Designing a minibinder for PspAA

The target is the PspA-associated protein PspAA from Aciditerrimonas ferrireducens.

Target sequence: MIVRILGEGPYEVPDEEDRALGELDGQLEAAIEAGDQTRLDEVLGALLERVRAQGRALPADDLRPSDLVLPHEGSTVAELRALLAEGATPSGLATEP

Starting binder sequence: SMKEEKEKLKEHTEELDEVLQKYVSDLHAKLYIVFIFEQLKKDAEKVRRLAGELAEKAEDEDIKEIYKIIYLMAIVVELMEAQ

Computed backbone of the complex, before any changes:
């Protein structure tokens, strides 16, 4: 499976990790919904550590769709909630000058 | 002309917004778009070329559509840079 870490790059992770990564991902989303920054930090840290430990780095410009895309270390609940509240088009692509 | 370029940008941006609304709804999809935008900021022409090639080669219809979306994003960014 391909797991991408923003600001770092994609990793090829053994498919045997699907369940463990899926469980941690569920906890990540729950922490965001709960507004729990401490829990977010813990779960994101565990996700990133596991991906780096179990994965093999791929080229940073590999465009292939990823099964999981993880935010960078230090991401805040506020940042992730703002991203979720945005329209699908990033604000940097707005047509206004 | 400037008018034609602005009309193309508006048309492509509206098309892009419609397509992204259909397919981008969860955290991971939104983060993937952030990644693509970062690549576009570095070299939009390179991303357009790669996405076009990948779209032609993709056999899976959903994967092919993803690469077509990236291609459209690159067109929009290149038009914005031309302004």
């Amino acid at each position: 499976m391909i797991v991408r870490i923003l600001g770092e790059g994609p990793y090829e992770v053994p498919d045997e990790e699907d369940r463990a990564l899926g469980e941690l991902d569920g906890q990540l989303e729950a922490a965001i919904e709960a507004g729990d920054q401490t829990r977010l930090d813990e779960v994101l840290g565990a996700l990133l550590e596991r991906v780096r430990a179990q994965g093999r780095a791929l080229p940073a410009d590999d465009l292939r769709p990823s099964d999981l895309v993880l935010p960078h270390e230090g991401s805040t609940v506020a940042e992730l909630r703002a991203l979720l509240a945005e329209g699908a088009t990033p604000s940097g692509l707005a047509t206004e000058p | 002309s400037m008018k034609e370029e602005k009309e193309k940008l508006k048309e492509h941006t509206e098309e892009l917004d419609e397509v992204l609304q259909k397919y981008v709804s969860d955290l991971h999809a939104k983060l993937y778009i952030v990644f693509i935008f970062e690549q576009l900021k570095k070299d939009a022409e390179k991303v357009r070329r790669l996405a076009g090639e990948l779209a032609e080669k993709a056999e899976d219809e959903d994967i092919k559509e993803i690469y077509k979306i990236i291609y459209l994003m690159a067109i929009v960014v290149e038009l914005m840079e031309a302004q």

All structures and binding outcomes here are computed predictions, not experimental measurements.

1. The starting binder serves as the first parent. Leu16Thr changes a leucine in its first helix that only grazes target Thr89 and Leu93. Would this candidate be predicted to bind more strongly or more weakly? Result: More weakly, it seems, so the parent stays. Thr16 makes no lasting contact, the binder shifts, and its Leu20, Phe37 and Met80 lose their contacts with target Ala88 or Leu93. The leucine may help position these other side chains.

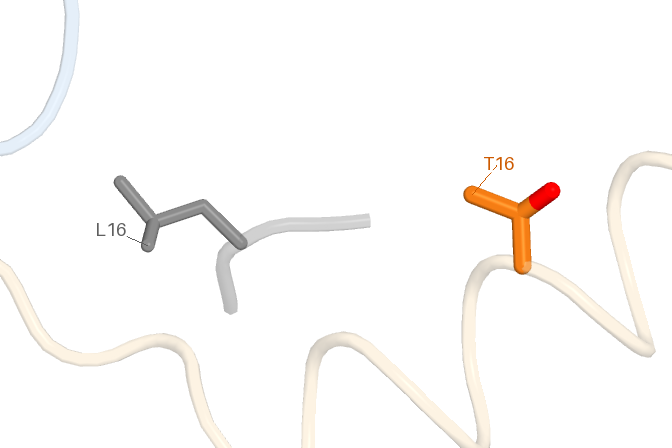
Leu16Thr, with the old binder laid onto the new pose, the old side chain gray and the new one orange; target residues, otherwise blue, are too distant to be drawn. Throughout, dashed lines are the polar contacts of just the one model drawn; some don't hold up in repeat predictions, and the text doesn't count them.

2. Asp17Lys replaces a hydrogen-bond partner of target Thr89. Tyr32Asn, in helix 2, replaces a tyrosine that hydrogen-bonds to the backbone of target Leu63 and rests on Pro65. Would this candidate be expected to bind less well than the parent? Result: Yes, far weaker binding is predicted, and both mutations are dropped. Lys17 has no steady partner, Asn32 meets target Val69, and a shifted pose puts binder Asp26 near the like-charged target Glu29. Either mutation could be responsible.

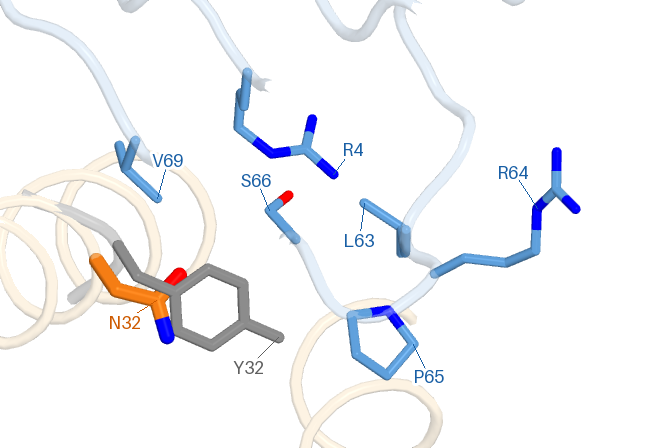
Tyr32Asn, shown with target Leu63, Pro65 and Val69.

3. Tyr32Val changes the same tyrosine, while Glu38Met changes a residue that brushes target Leu6 and Gly7. Do they make the modelled association less stable? Result: Yes, it is predicted to be less stable, and the parent stays. Val32 touches target Val69 instead of Leu63 and Pro65, while Met38 remains peripheral. The missing tyrosine is the likelier cause, though this pair cannot establish that.

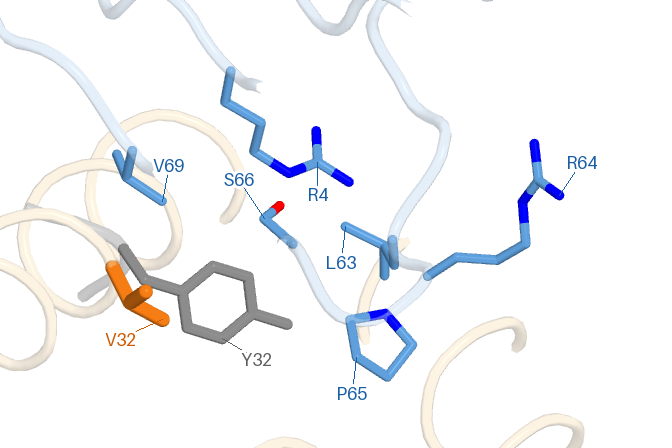
Tyr32Val, shown with target Leu63, Pro65 and Val69.

4. Leu31Trp enlarges a helix 2 side chain nestled among target Leu6, Val69, Leu70 and Leu83. Is the candidate expected to hold on as well as before? Result: No, it is predicted to hold on less well and is set aside. Trp31 keeps those partners and adds target Leu28, Pro71 and Leu80, but binder Leu20, Leu50 and Met80 lose contacts. The bulky ring may gain its reach at the expense of fit elsewhere.

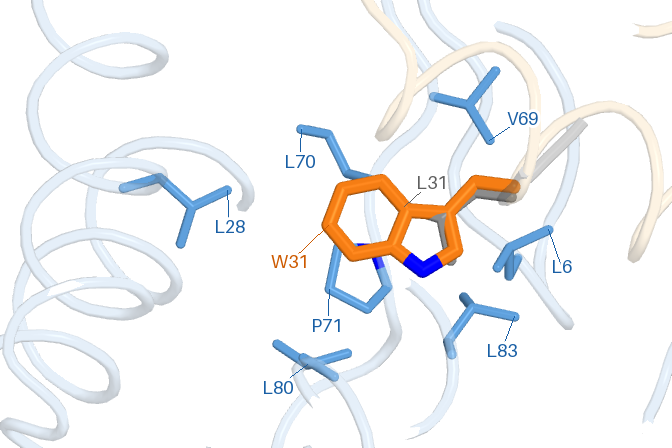
Leu31Trp among target Leu6, Leu28, Val69, Leu70, Pro71, Leu80 and Leu83.

5. His28Val replaces a helix 2 histidine that lies against target Leu68 and hydrogen-bonds to Asp25 and the Val69 backbone. Leu31Ile reshapes the leucine in the target's hydrophobic patch. Would predicted binding be stronger or weaker? Result: Far weaker, it seems, and neither is kept. No reliable bound arrangement emerges, so new contacts cannot be read. Valine cannot make histidine's side-chain hydrogen bonds, and both new residues are beta-branched, which tends to suit helices poorly; either effect might contribute.

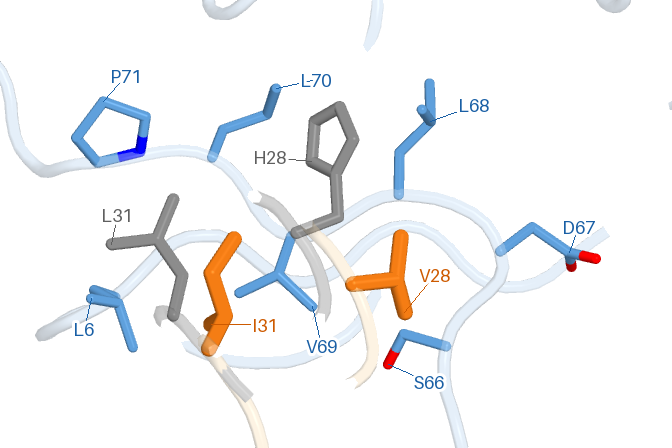
His28Val and Leu31Ile laid onto the parent's pose, with target Leu6, Leu68, Val69 and Leu70.

6. Tyr32Leu alone replaces the ring that engages target Leu63 and Pro65. Would one anticipate poorer predicted binding than the parent's? Result: Yes, weaker binding is predicted, so tyrosine stays. Like asparagine and valine before it, Leu32 settles on target Val69, and binder Ile66 loses touch with target Pro65. Hydrophobicity alone seems insufficient: the position probably needs tyrosine's reach and its hydrogen bond to the target backbone.

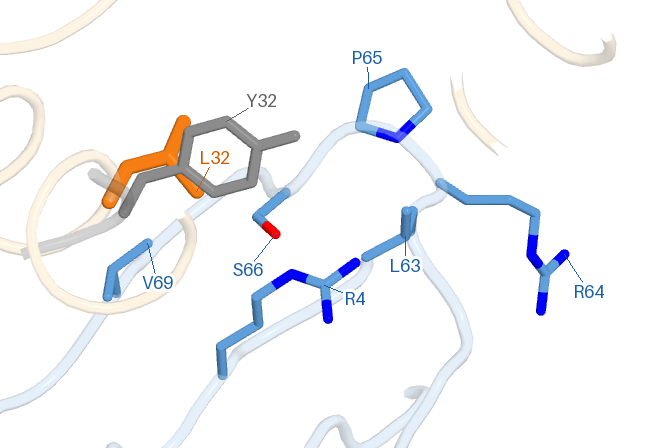
Tyr32Leu, shown with target Leu63, Pro65 and Val69.

7. His28Trp replaces the histidine bonded to target Asp25 and Val69, and Leu31Glu replaces the leucine against target Leu6, Val69, Leu70 and Leu83. Does the computed association become less stable? Result: Yes, it is predicted to be much less stable, and the parent stays. The binder cannot be placed with confidence. Burying a charge among hydrophobic residues is probably costly, and tryptophan may crowd the histidine's site, but their effects cannot be separated.

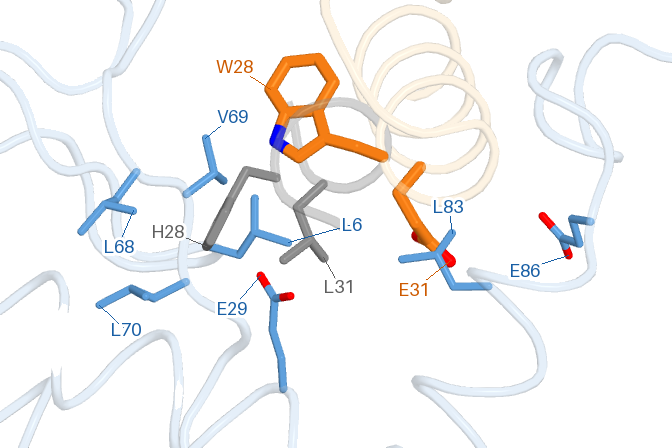
His28Trp and Leu31Glu laid onto the parent's pose, with target Leu6, Leu68, Val69, Leu70 and Leu83.

8. Gln39Asp changes a helix 2 glutamine lying against target Asp61. Is the candidate expected to hold on as well as before? Result: No, its predicted hold is far weaker, and glutamine stays. There is no dependable pose to inspect. A plausible cause is repulsion, since a negative charge replaces a neutral amide beside an acidic target residue.

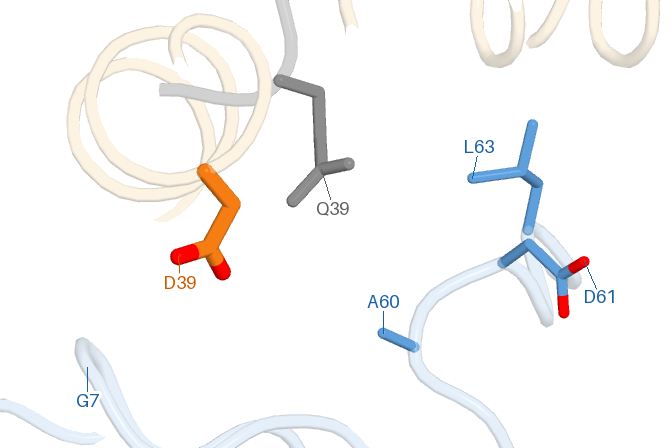
Gln39Asp, shown with target Gly7, Ala60, Asp61 and Leu63.

9. Leu50Phe changes a helix 3 leucine that touches target Leu63. Would this be a stronger or a weaker predicted binder? Result: Stronger, it seems, and it becomes the parent. Phe50 still meets target Leu63, while binder Leu54 loses that contact. In helix 1, Thr13 and Asp17 now rest on target Ala88 as Leu20 leaves it. The larger ring may seat the binder better against the target's loops, although the contacts give no clear explanation.

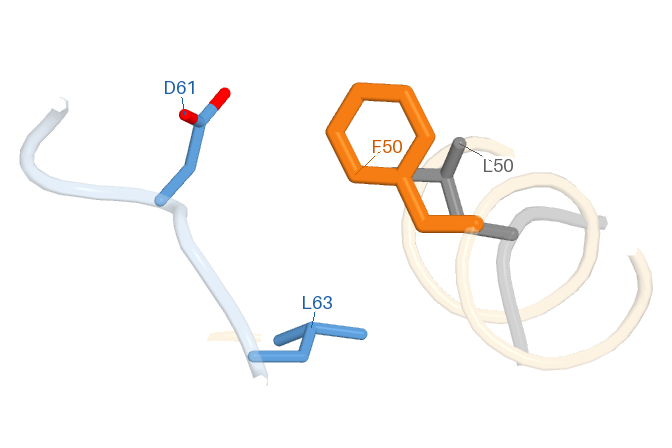
Leu50Phe, shown with target Asp61 and Leu63.

10. Leu9Phe changes a helix 1 residue with no steady target contact, and Phe37Tyr adds a hydroxyl to a helix 2 ring resting on target Pro90 and Leu93. Would this candidate be expected to bind less well than the parent? Result: No; better binding is predicted, and both mutations are carried forward. Phe9 reaches target Pro97, and Tyr37 lies against Pro90, Glu96 and Pro97. Aromatic rings stack well on proline, which may help secure the target's C-terminal tail, but neither mutation can be credited alone.

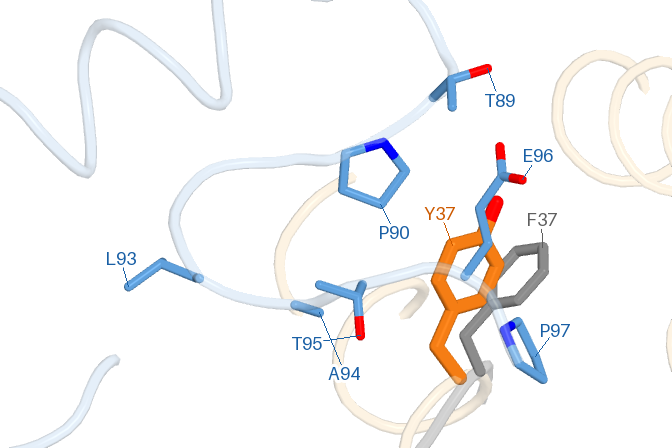
Phe37Tyr, shown with target Pro90, Leu93, Glu96 and Pro97.

11. Ile33Met, Phe35Glu and Glu38Met all fall in helix 2. The isoleucine touches target Pro90, the phenylalanine meets Arg4 and Leu63, and the glutamate skims Gly7 and Leu93. Do these mutations make the modelled association less stable? Result: Yes, predicted stability falls sharply, and none is kept. Met33 meets target Ala88 and Met38 meets target Leu6. Glu35 keeps target Arg4 and hydrogen-bonds to the Gly7 backbone, but leaves Leu63. Lost nonpolar packing here and at binder Leu31 and Val34 may outweigh the new bond.

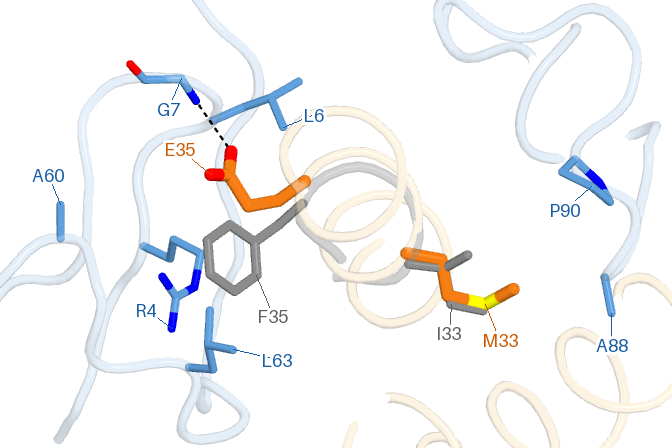
Phe35Glu and Ile33Met, shown with target Arg4, Gly7, Leu63, Ala88 and Pro90.

12. Leu31Arg changes the leucine in the patch around target Leu6 and Val69. With it come Gln39Asn, at a residue now only brushing target Ala60, Asp61 and Leu63, and Tyr67Phe, at a helix 4 contact with target Pro65. Is the candidate expected to hold on as well as the parent? Result: No, it is predicted to hold on far less well, and the parent stays. No trustworthy pose is found. Arginine's charge in a hydrophobic site is the leading suspect, although the other mutations may contribute.

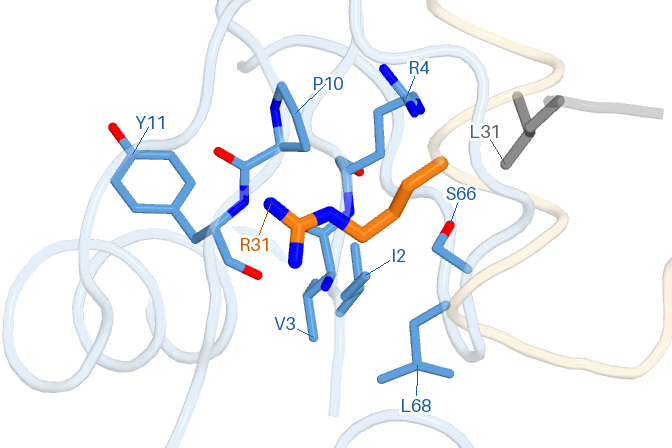
Leu31Arg laid onto the parent's pose, with target Ile2, Val3, Arg4, Pro10, Tyr11, Ser66 and Leu68.

13. Asp26Pro changes a helix 2 residue against target Leu84, Lys46Ala replaces the helix 3 salt-bridge partner of target Asp61, and Tyr67Met replaces a ring on target Pro65. Would predicted binding be stronger or weaker? Result: Stronger, it seems, and all three enter the parent. Pro26 only grazes target Leu84, Ala46 has no steady partner, and Met67 keeps the Pro65 contact. Binder Tyr32, Phe35 and Tyr37 gain target Arg64, Leu6 and Thr89, respectively. Helix 2 may sit better, though the responsible mutation is unknown, and the salt bridge appears dispensable here.

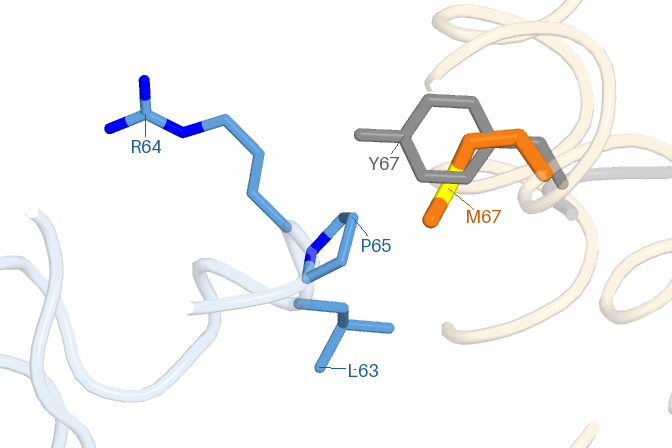
Tyr67Met, shown with target Leu63, Arg64 and Pro65.

14. Leu27Ala changes a helix 2 contact with target Glu29 and Ile32. His28Glu replaces the hydrogen-bond partner of target Asp25 and Val69, and Phe50Arg replaces a ring now spanning target Asp62, Leu63 and Arg64. Would one anticipate poorer predicted binding? Result: Yes, much weaker binding is predicted, and all are dropped. Ala27 scarcely reaches the target. Glu28 keeps the backbone bond but sits near target Asp25 and Glu29, while Arg50 touches target Leu63 and bonds to the Asp61 backbone. Repulsion between acids and lost packing probably both matter.

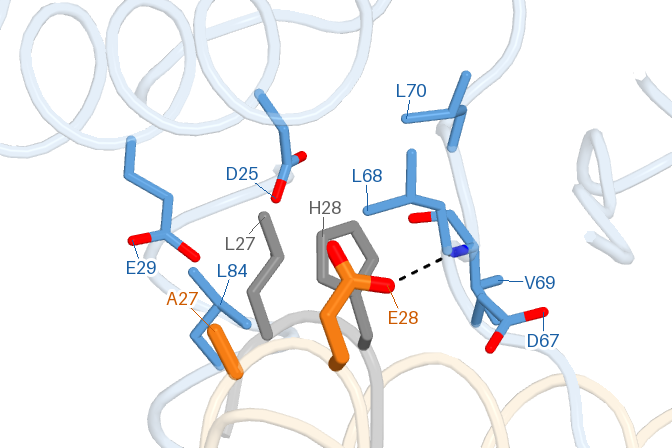
His28Glu and Leu27Ala, shown with target Asp25, Glu29, Leu68, Val69 and Leu84.

15. Thr13Val changes a helix 1 contact with target Ala88, Phe50Leu restores leucine where the ring meets target Asp62, Leu63 and Arg64, and Leu72Ala changes a helix 4 residue with no steady target contact. Does the computed association become less stable? Result: No, predicted stability is about the same, and the parent is retained. Val13 touches the target only lightly, Leu50 keeps target Leu63, and Ala72 remains uninvolved. Phenylalanine's earlier advantage may depend on its surroundings, or the other mutations may offset its loss.

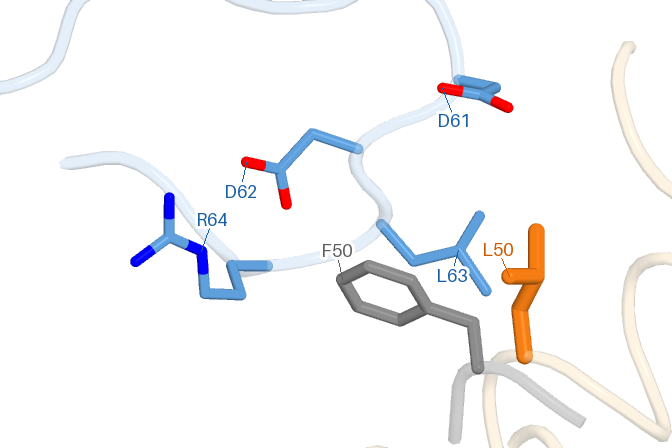
Phe50Leu, shown with target Asp61, Asp62, Leu63 and Arg64.

16. Tyr37Leu replaces the ring lying along target Thr89, Pro90, Glu96 and Pro97. Is the candidate expected to hold on as well as before? Result: Yes, about as well in the prediction, and the parent stays. Leu37 rests on target Pro90 and Leu93. Binder Leu40 and Lys41 lose target Pro97, while binder Thr13 and Val34 gain contacts. This trade seems to balance, suggesting that position 37 need not be aromatic.

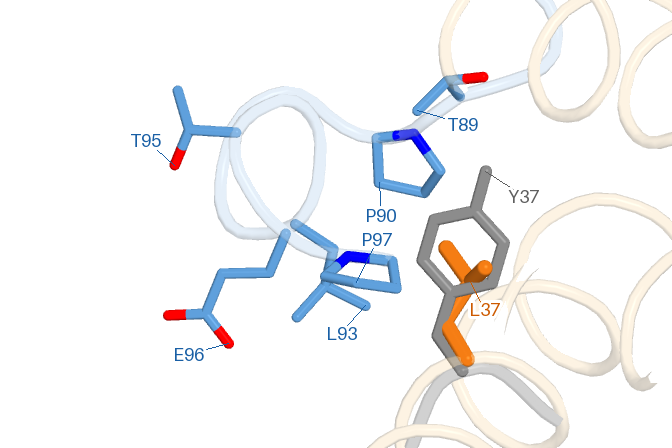
Tyr37Leu, shown with target Thr89, Pro90, Leu93, Glu96 and Pro97.

17. Phe35Trp enlarges the ring against target Arg4, Leu6 and Leu63, and Ile63Phe changes a binder helix 4 residue touching target Pro65. Would this be a stronger or a weaker predicted binder? Result: Weaker, it seems, so neither is kept. Trp35 has the same partners and binder Phe63 adds target Arg64, but binder Tyr32 trades Arg64 for target Arg4, and binder Tyr37 and Gln39 lose contacts. Either larger side chain may crowd its neighbours.

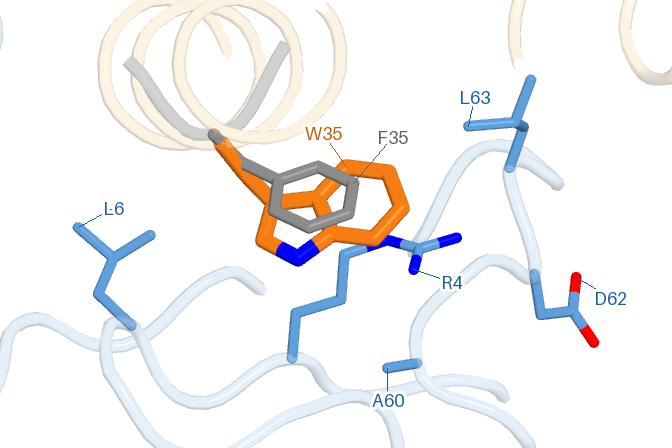
Phe35Trp, shown with target Arg4, Leu6 and Leu63.

The best design overall is candidate 13, which carries Leu9Phe, Asp26Pro, Phe37Tyr, Lys46Ala, Leu50Phe and Tyr67Met and is predicted to bind far better than the start.

Final binder sequence: SMKEEKEKFKEHTEELDEVLQKYVSPLHAKLYIVFIYEQLKKDAEAVRRFAGELAEKAEDEDIKEIMKIIYLMAIVVELMEAQ

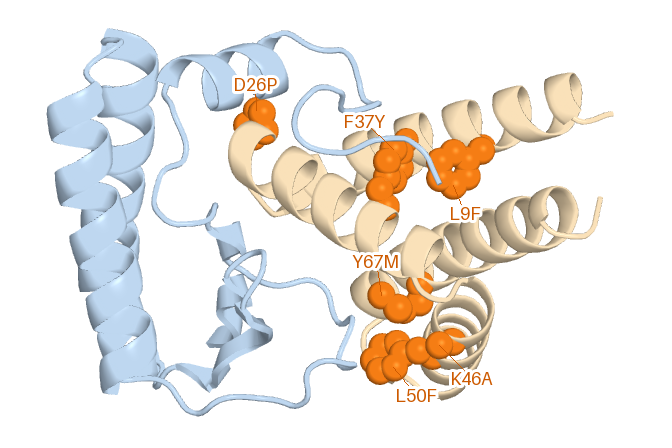
The whole final complex, with the target pale blue, the binder pale orange and the side chains that differ from the start as orange spheres.

The predictions favor an interface carried by binder helix 2. Position 31 suits leucine, fitted against target Leu6, Val69 and Leu83. Position 32 suits tyrosine, which covers target Pro65 and hydrogen-bonds to the Leu63 backbone, and position 39 suits neutral glutamine. Binder His28, bonded to target Asp25 and Val69, and binder Phe35, against target Arg4, Leu6 and Leu63, also look worth keeping, although they are changed only in combinations.

Around this core, the predictions favor largely nonpolar packing on the target's loops. Binder Phe50 meets target Leu63, with leucine comparable in one combination, and binder Ile63, Ile66 and Met67 gather around target Pro65. Binder Phe9 and either tyrosine or leucine at position 37 suit the prolines of the target's tail.

The predictions argue against acidic side chains at binder positions 28 and 39, near the target's own acids, against charge or tryptophan at 31 and probably 35, against shorter replacements for Tyr32, and against threonine in place of Leu16. Extra contacts at one position are not favored when they come at the cost of the surrounding fit.